A glutamate on one of the target's helices sits at the heart of this site, where a serine, a tyrosine and an arginine from a 65-residue minibinder converge on it. The target is a DUF2690 domain-containing protein from the Rhizobium/Agrobacterium group. All structures and binding effects described here come from computation, and none has been measured.

Target sequence: MRQVLALAIVAAMSSFAYAADWPPATDYLNGLEDCSASKQPGSCQYSRDVWVKEYGEAVKGEYQGQRNVAYCLSTGCHGAIRVNKMLGCAWRFVILESGHLSADSSDTSNLEYYCGPENVDKAERRAAEAQSRRMLKMLGI

Starting binder: VRIRLDEDSAEIRPVFEQALRQLERQGFPLSRLREIEAYYSKSRNTMYLFFTLDDRTHLRRFPFP

Modelled complex:
């Protein structure tokens, strides 16, 4: 029974996707939301439309992509992105530690705010620091 | 498996154990893991689990009601 054996092999092979270093960009999008529930539907839709590109830039080490990804993770970008303030803070540590020529004092201010108590508690800040070290390793830094 | 809790208290242990059960249901039982590092946010009631499988580090977030 070639058909039954082939189906079993395909299903087994598709279940081992843990080898990827970075999660797929689509993991961060809000589920079925079409932005109609957003208080700013146009801004929400724009953020959804550019997310895959900006996430791709961030994981390749591009400065502006990293800033945009960090912002959306901390704020949700008008409902387009699933909020994860711990991970948003982690990206701020990555930005400061990456040695970007374009980095400036706004990156220090953003770390102080988005890793500060209005956004994360102390345990979350410790988690973000630990995560940032893992992310820097994945970036080759 | 090596387990590292950011905080280890009687309050946090049941939440950590519940998070481990959820992680197992996602296909990551402790027998497959080398390391777990856990952070608990009281203000968000959320457990962050970092774990090592096949020399790669993964993160899962477990919010609780």
């Amino acid at each position: 029974m070639r058909q039954v054996l082939a189906l079993a092999i395909v299903a087994a092979m598709s279940s081992f996707a843990y080898a990827a270093d970075w999660p797929p960009a689509t993991d961060y999008l809000n589920g079925l939301e079409d932005c109609s529930a957003s208080k700013q539907p146009g801004s929400c839709q724009y953020s959804r439309d550019v997310w895959v590109k900006e996430y791709g830039e961030a994981v390749k080490g591009e400065y502006q992509g990293q800033r945009n990804v960090a912002y959306c993770l901390s704020t949700g970008c008008h409902g387009a992105i699933r909020v994860n303030k711990m991970l948003g803070c982690a990206w701020r540590f990555v930005i400061l530690e990456s040695g970007h020529l374009s980095a400036d004092s706004s990156d220090t201010s953003n770390l102080e705010y988005y890793c500060g108590p209005e956004n994360v508690d102390k345990a979350e800040r410790r988690a973000a620091e630990a995560q940032s070290r893992r992310m820097l390793k994945m970036l080759g830094i | 498996v090596r387990i590292r809790l950011d905080e280890d208290s009687a309050e946090i242990r049941p939440v950590f154990e519940q998070a481990l059960r959820q992680l197992e249901r996602q296909g990551f039982p402790l027998s497959r893991l080398r390391e777990i590092e856990a952070y608990y946010s009281k203000s968000r009631n959320t457990m962050y689990l970092f774990f090592t499988l096949d020399d790669r580090t993964h993160l899962r977030r477990f919010p609780f009601p």

That glutamate is Glu124. The binder's Ser41 and Tyr48 hydrogen-bond to it, and Arg44 forms a salt bridge. Farther along the helix, the target's Ala127 and Ala130 leave room for aromatic rings, flanked by Arg126 and Arg134. Each variant below alters the binder and is compared with the working design, the best one so far.

## Positions 50 and 61

With histidine in place of Phe50 and glutamine in place of Arg61, computed binding goes down. His50 covers the same target residues as the phenylalanine (Ala127, Gln131 and Arg134) and adds Ala130, but with a more polar ring. Gln61 hydrogen-bonds to the target's Asn84, giving up the arginine's bond to the Val83 backbone. The binder shifts, breaking Ser41's hydrogen bond to Glu124 and Ser43's backbone bond to the target's Asp121. Either substitution could be responsible.

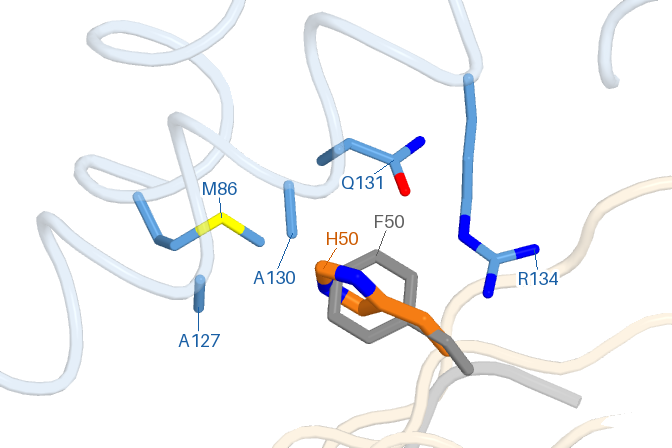
Histidine in place of Phe50 near Ala127, Gln131 and Arg134, with the old side chain gray, the new one orange and target residues blue. These views use one predicted model apiece and draw its polar contacts as dashes; the discussion ignores those that don't recur across predictions.

## Position 58

Valine in place of His58 makes the modelled interaction weaker. Neither side chain keeps a steady hold on the target from this spot in the fourth strand, yet the binder moves. Its Glu7 gains a salt bridge to Arg126 while the same two serine bonds disappear, suggesting an indirect effect.

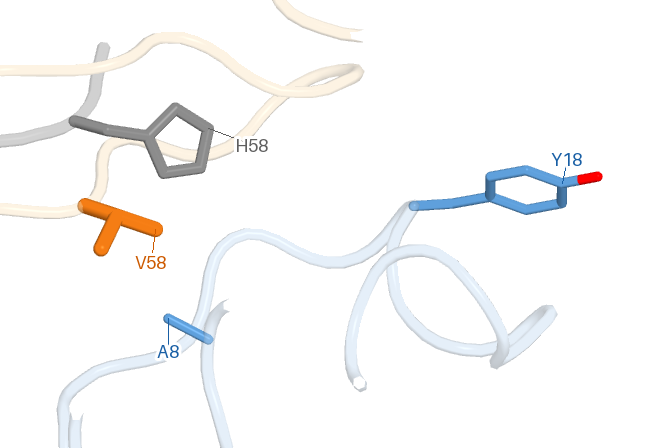
Valine in place of His58, with the target's Ala8 and Tyr18.

## Positions 39, 44 and 53

The modelled interface deteriorates sharply with leucine in place of Tyr39, glutamine in place of Arg44 and valine in place of Leu53. No reliable bound arrangement emerges. Tyr39 had lain across the target's Arg126, Ala127 and Ala130, and Arg44 had paired with Glu124. Losing the ring or the charge seems likelier to matter than changing Leu53, which had no lasting contact.

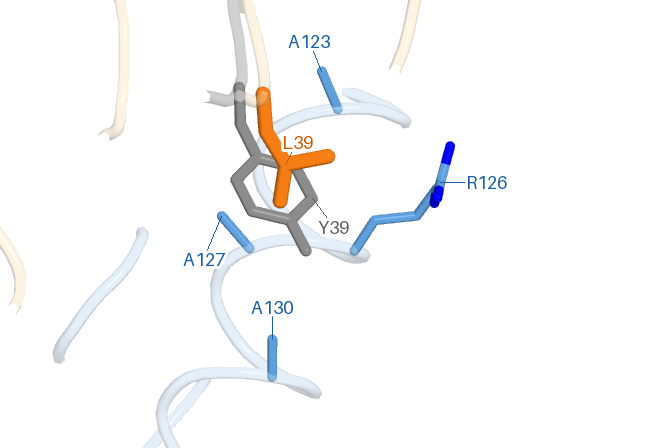
Leucine in place of Tyr39, with the target's Arg126, Ala127 and Ala130.

## Position 44

Tryptophan in place of Arg44 is predicted to be harmful. The ring still rests against Glu124, but the salt bridge and a hydrogen bond to the target's Asn119 backbone are gone. Both serine bonds break again, and the binder's Asp6 stops packing against Arg126. Bulk appears to be a poor substitute for positive charge in this loop.

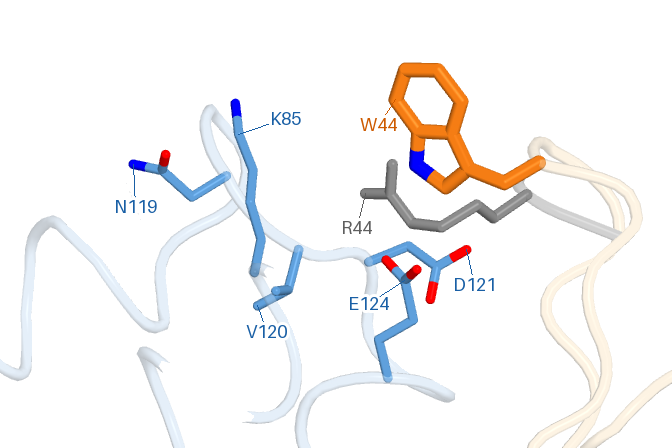
Tryptophan in place of Arg44, with the target's Asn119, Asp121 and Glu124.

## Positions 41, 44 and 61

This variant has arginine in place of Ser41, glutamate in place of Arg44 and leucine in place of Arg61. Computed binding goes down steeply, leaving the binder's placement uncertain. Glu44 would face the like-charged Glu124, Arg41 may crowd the space where serine bonded to Asp121 and Glu124, and leucine's side chain cannot hydrogen-bond to Val83. Any of these could contribute.

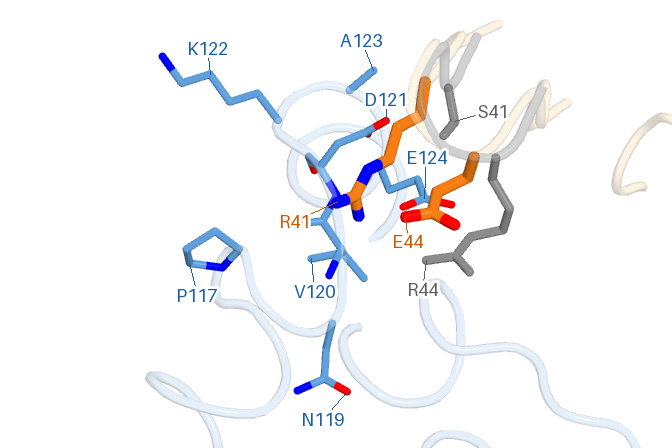
Arginine in place of Ser41 and glutamate in place of Arg44, overlaid on the earlier pose near the target's Asp121 and Glu124.

## Positions 7, 40 and 59

Methionine in place of Glu7, asparagine in place of Tyr40 and valine in place of Leu59 make the modelled interaction much weaker, with no trustworthy complex. Only Leu59 had a substantial contact, against the target's Met86, which valine may be too short to reach. Tyr40 merely grazed Ala123, though it could help support the binder's sheet.

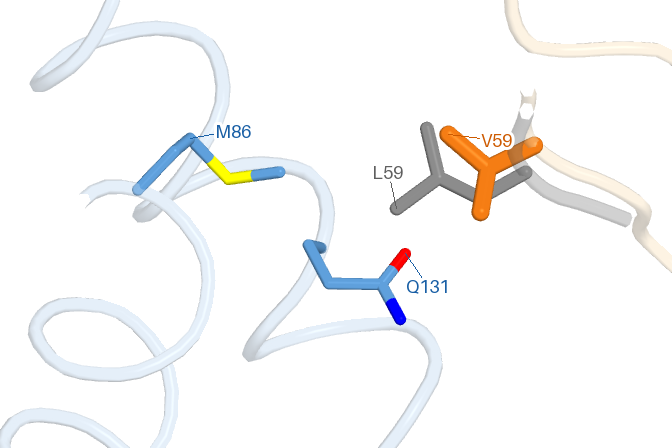
Valine in place of Leu59, overlaid on the earlier pose near the target's Met86 and Gln131.

## Positions 39 and 61

Arginine in place of Tyr39, together with lysine in place of Arg61, is predicted to be very harmful. The binder finds no convincing position. Arg39 would trade a flat ring for a positive charge beside the target's Arg126, a plausible mismatch, although lysine may also fail to reproduce Arg61's bond to Val83.

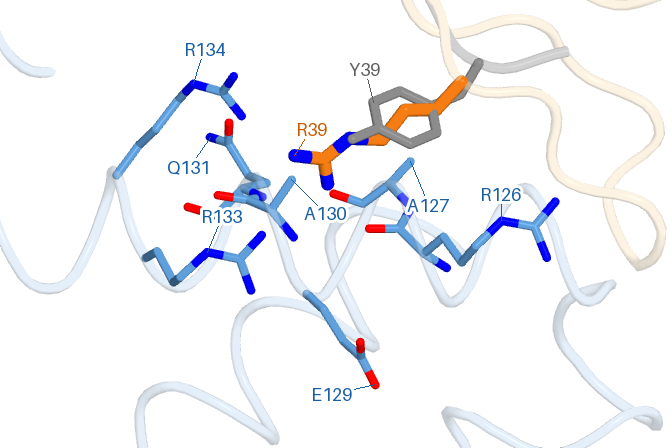
Arginine in place of Tyr39, overlaid on the earlier pose near the target's Arg126, Ala130 and Arg134.

## Positions 7 and 28

Given arginine in place of Glu7 and methionine in place of Phe28, the modelled interface deteriorates badly. The docking becomes uncertain, although neither loop residue had a persistent target contact. Repulsion from the target's Arg126 or a disturbed binder fold is possible, but the contacts do not settle it.

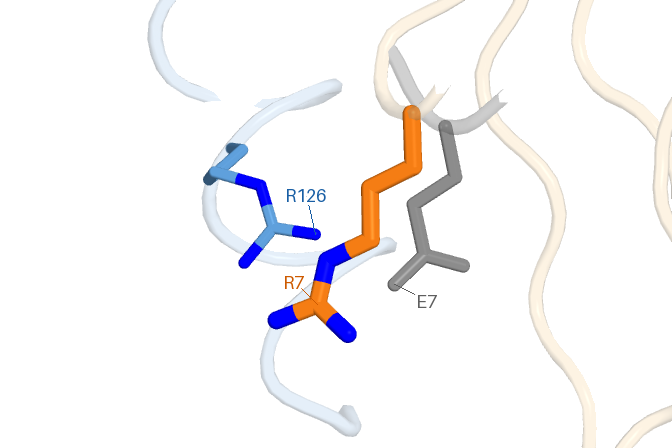
Arginine in place of Glu7, with the target's Arg126.

## Position 34

Computed binding goes up with threonine in place of Arg34, and this variant becomes the working design. Neither residue engages the target, so contacts offer no explanation. Threonine generally suits β-strands and may steady the binder's second one.

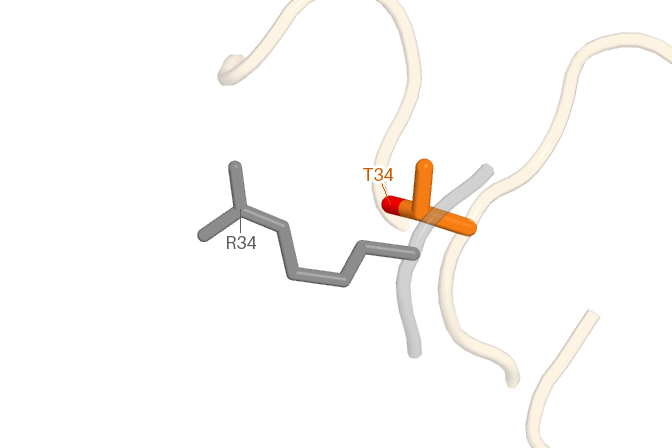
Threonine in place of Arg34, with no target residue close enough to draw.

## Positions 42 and 59

Arginine in place of Lys42 and methionine in place of Leu59 make the modelled interaction stronger, and both are kept. Arg42 only brushes the target's Asp121, as lysine did. Met59 inherits leucine's contact with Met86, where a flexible nonpolar chain may fit more comfortably. The gain cannot be assigned to either alone.

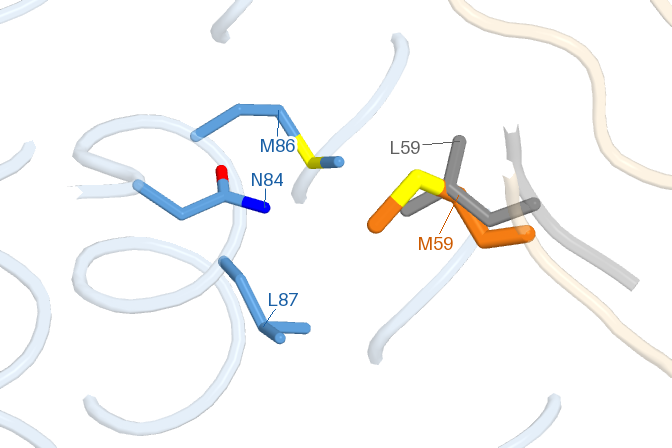
Methionine in place of Leu59, with the target's Asn84, Met86 and Leu87.

## Positions 6, 56 and 62

With asparagine in place of Asp6, glutamate in place of Arg56 and valine in place of Phe62, computed binding goes far down. No dependable complex forms. Neutral Asn6 cannot keep the salt bridge to the target's Arg126, and Glu56 puts an acid where arginine had skimmed the target's Ala20 and Asp21. Phe62 had no regular partner across the interface.

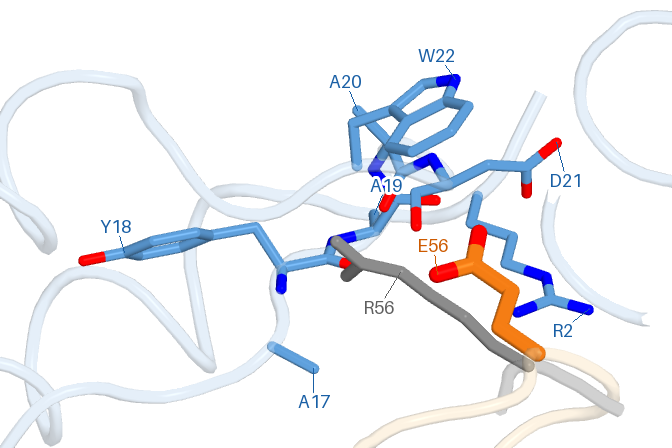
Glutamate in place of Arg56, overlaid on the earlier pose near the target's Ala20 and Asp21.

## Positions 53 and 56

The modelled interface deteriorates severely with arginine in place of Leu53 and glutamate in place of Arg56. Again the binder has no clear placement. Leu53, in the third strand, made no sustained contact, so suspicion falls on the charge reversal shared with the previous variant.

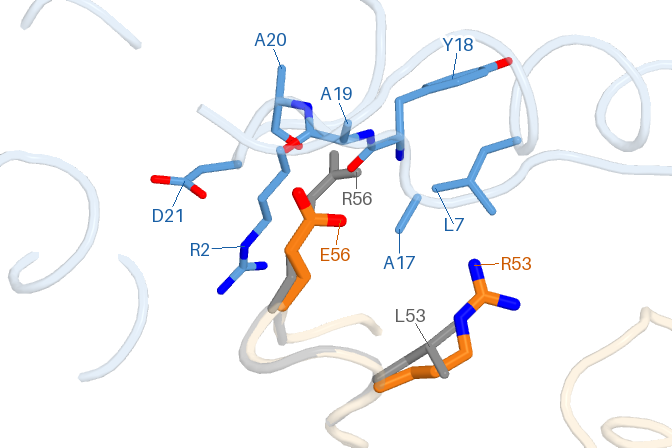
Glutamate in place of Arg56 and arginine in place of Leu53, overlaid on the earlier pose near the target's Ala20 and Asp21.

## Position 56

By itself, glutamate in place of Arg56 is predicted to be very harmful. It is enough to leave the complex unresolved, so it could account for both preceding results. Arg56 touches the target only lightly, but charges act at a distance, and Glu56 is probably repelled by the target's Asp21.

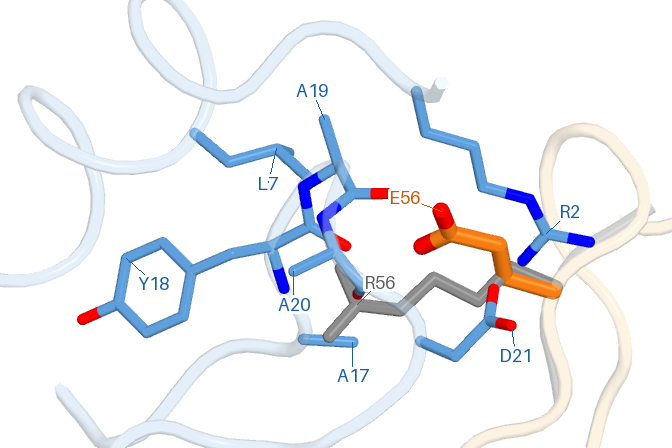
Glutamate in place of Arg56, overlaid on the earlier pose near the target's Ala19, Ala20 and Asp21.

## Positions 33, 53 and 58

The modelled interface improves with tyrosine in place of Leu33, arginine in place of Leu53 and valine in place of His58. All three enter the working design. None holds the target directly, but Arg56 now forms a salt bridge with Asp21, and Met59 reaches the target's Leu87. Arg44 stops packing against Glu124 while keeping its salt bridge.

The substitutions may subtly reposition the fourth strand. Val58 alone lowered computed binding earlier, so either its effect depends on context or its companions outweigh it.

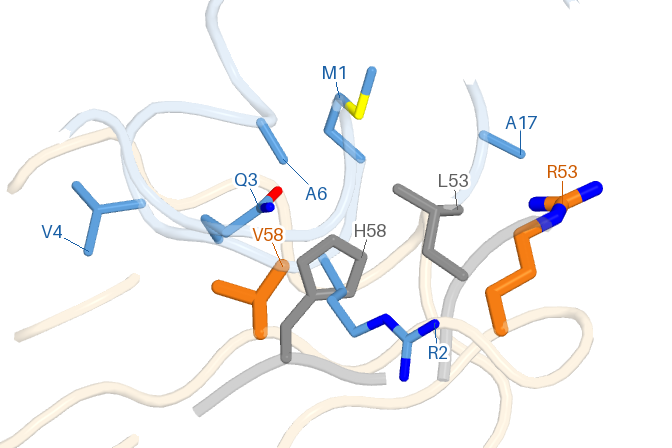
Valine in place of His58 and arginine in place of Leu53, with the target's Met1, Arg2 and Ala17.

## Position 12

Valine in place of Ile12 is predicted to be harmless, though it brings no clear gain and is not adopted. It trims a methyl group from a helix position that has no steady contact with the target.

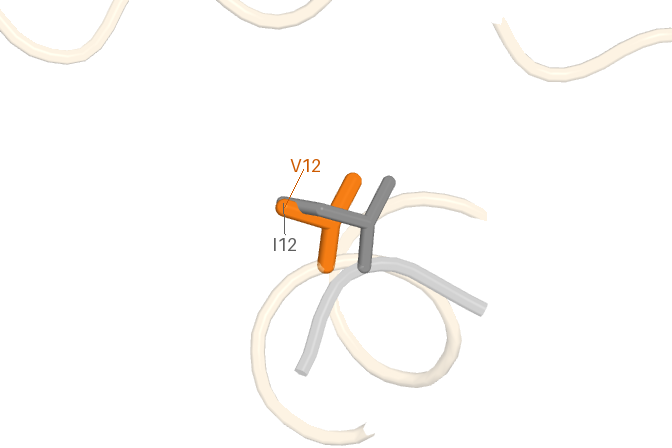
Valine in place of Ile12, with no target residue within drawing range.

## Positions 2, 16 and 56

Lysine in place of Arg2, leucine in place of Phe16 and glutamate in place of Arg56 make the modelled interaction far weaker. No credible docking remains. The first two positions had no stable target contacts, whereas Arg56 now pairs with Asp21. Its reversal is the likely cause, given its effect alone.

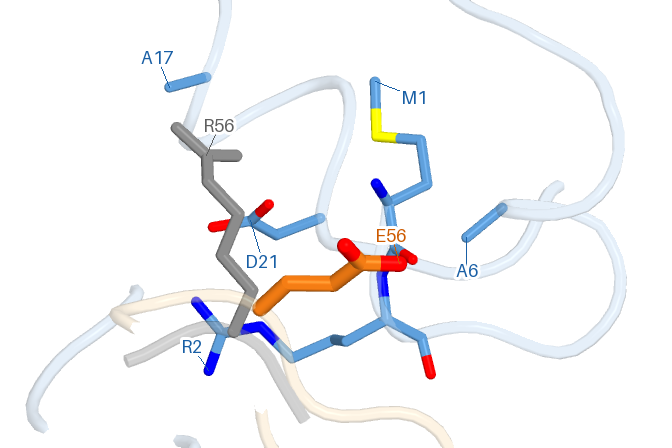
Glutamate in place of Arg56, overlaid on the earlier pose near the target's Arg2 and Asp21.

## Positions 42, 58 and 61

Computed binding goes down with tyrosine in place of Arg42, alanine in place of Val58 and isoleucine in place of Arg61. Tyr42 stays at the fringe of Asp121, and Ala58 makes no lasting contact. Ile61 loses the bond to Val83 and hardly reaches Asn84. The binder shifts, restoring Arg44's packing on Glu124 but losing both serine bonds and Met59's contact with Met86. The missing Arg61 anchor is one possible cause.

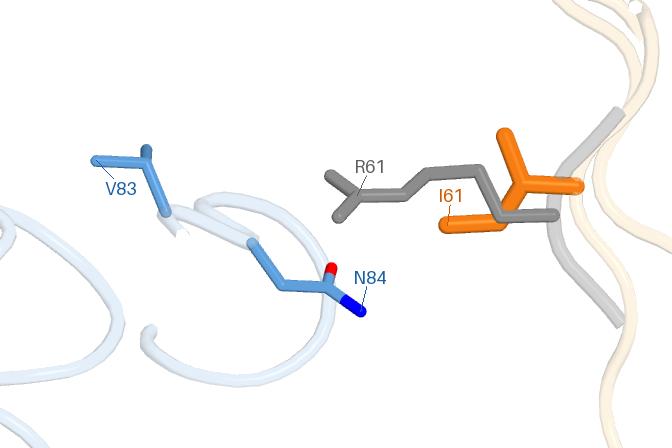
Isoleucine in place of Arg61, with the target's Val83 and Asn84.

## Positions 6, 50 and 56

Lysine in place of Asp6, glycine in place of Phe50 and lysine in place of Arg56 are together predicted to be highly harmful. The bound arrangement becomes unreliable. Lys6 would confront the target's Arg126 with like charge, and Gly50 removes the ring covering Ala127, Gln131 and Arg134. Lys56 stays positive, but its own effect cannot be separated out.

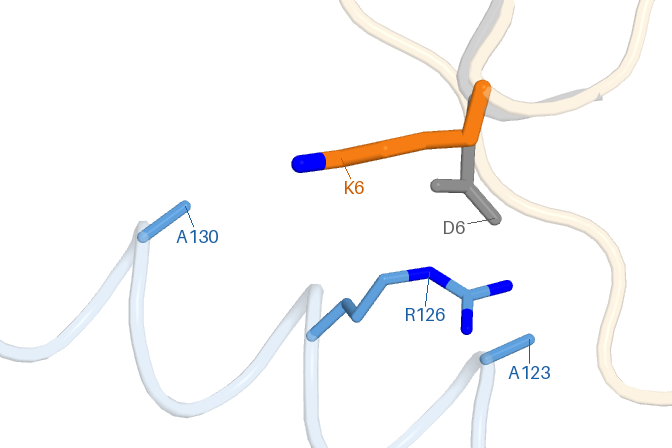
Lysine in place of Asp6, overlaid on the earlier pose near the target's Ala123, Arg126 and Ala130.

## Position 4

Asparagine in place of Arg4 leaves computed binding essentially unchanged, and the working design stands. Neither residue in this first-strand position engages the target. The binder shifts and Arg56 no longer packs against Asp21, apparently at little cost.

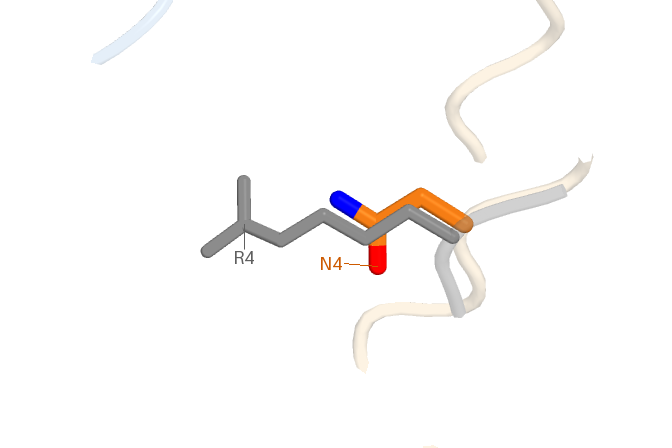
Asparagine in place of Arg4, with no target residue near enough to show.

## What the target wants

The best design overall carries Tyr33, Thr34, Arg42, Arg53, Val58 and Met59. Its predicted binding is far stronger than the starting binder's, and its interface is modelled with confidence.

Final binder: VRIRLDEDSAEIRPVFEQALRQLERQGFPLSRYTEIEAYYSRSRNTMYLFFTRDDRTVMRRFPFP

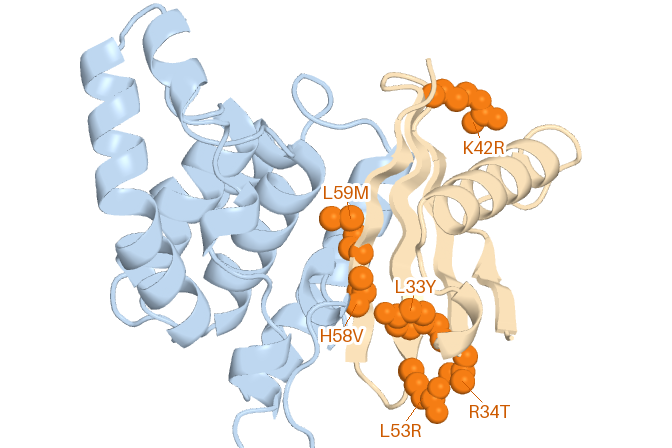
The final complex, with the target pale blue, the binder pale orange and side chains that differ from the start as orange spheres.

The predictions favor matching the target's charges: binder Arg44 for Glu124, Arg56 for Asp21, and the acidic Asp6 and Glu37 for Arg126 and Arg134. Single substitutions support both binder arginines, while the case for the acids rests mainly on contacts.

They also favor small hydrogen-bonding residues at binder positions 41 and 43, facing Glu124 and Asp121, with Tyr48 bridging Glu124 and Met86. Aromatic rings at 39 and 50 cover the helix around the target's Ala127, methionine at 59 meets Met86 and Leu87, and arginine at 61 reaches the Val83 backbone. These preferences are less certain, because those positions were changed only in combination or not at all.

Above all, the predictions argue against an acid at binder position 56. They also discourage trading the charge at 44 for bulk, and shifts that break the serine bonds. Positions without direct contacts deserve attention too, since changing them can move computed binding in either direction.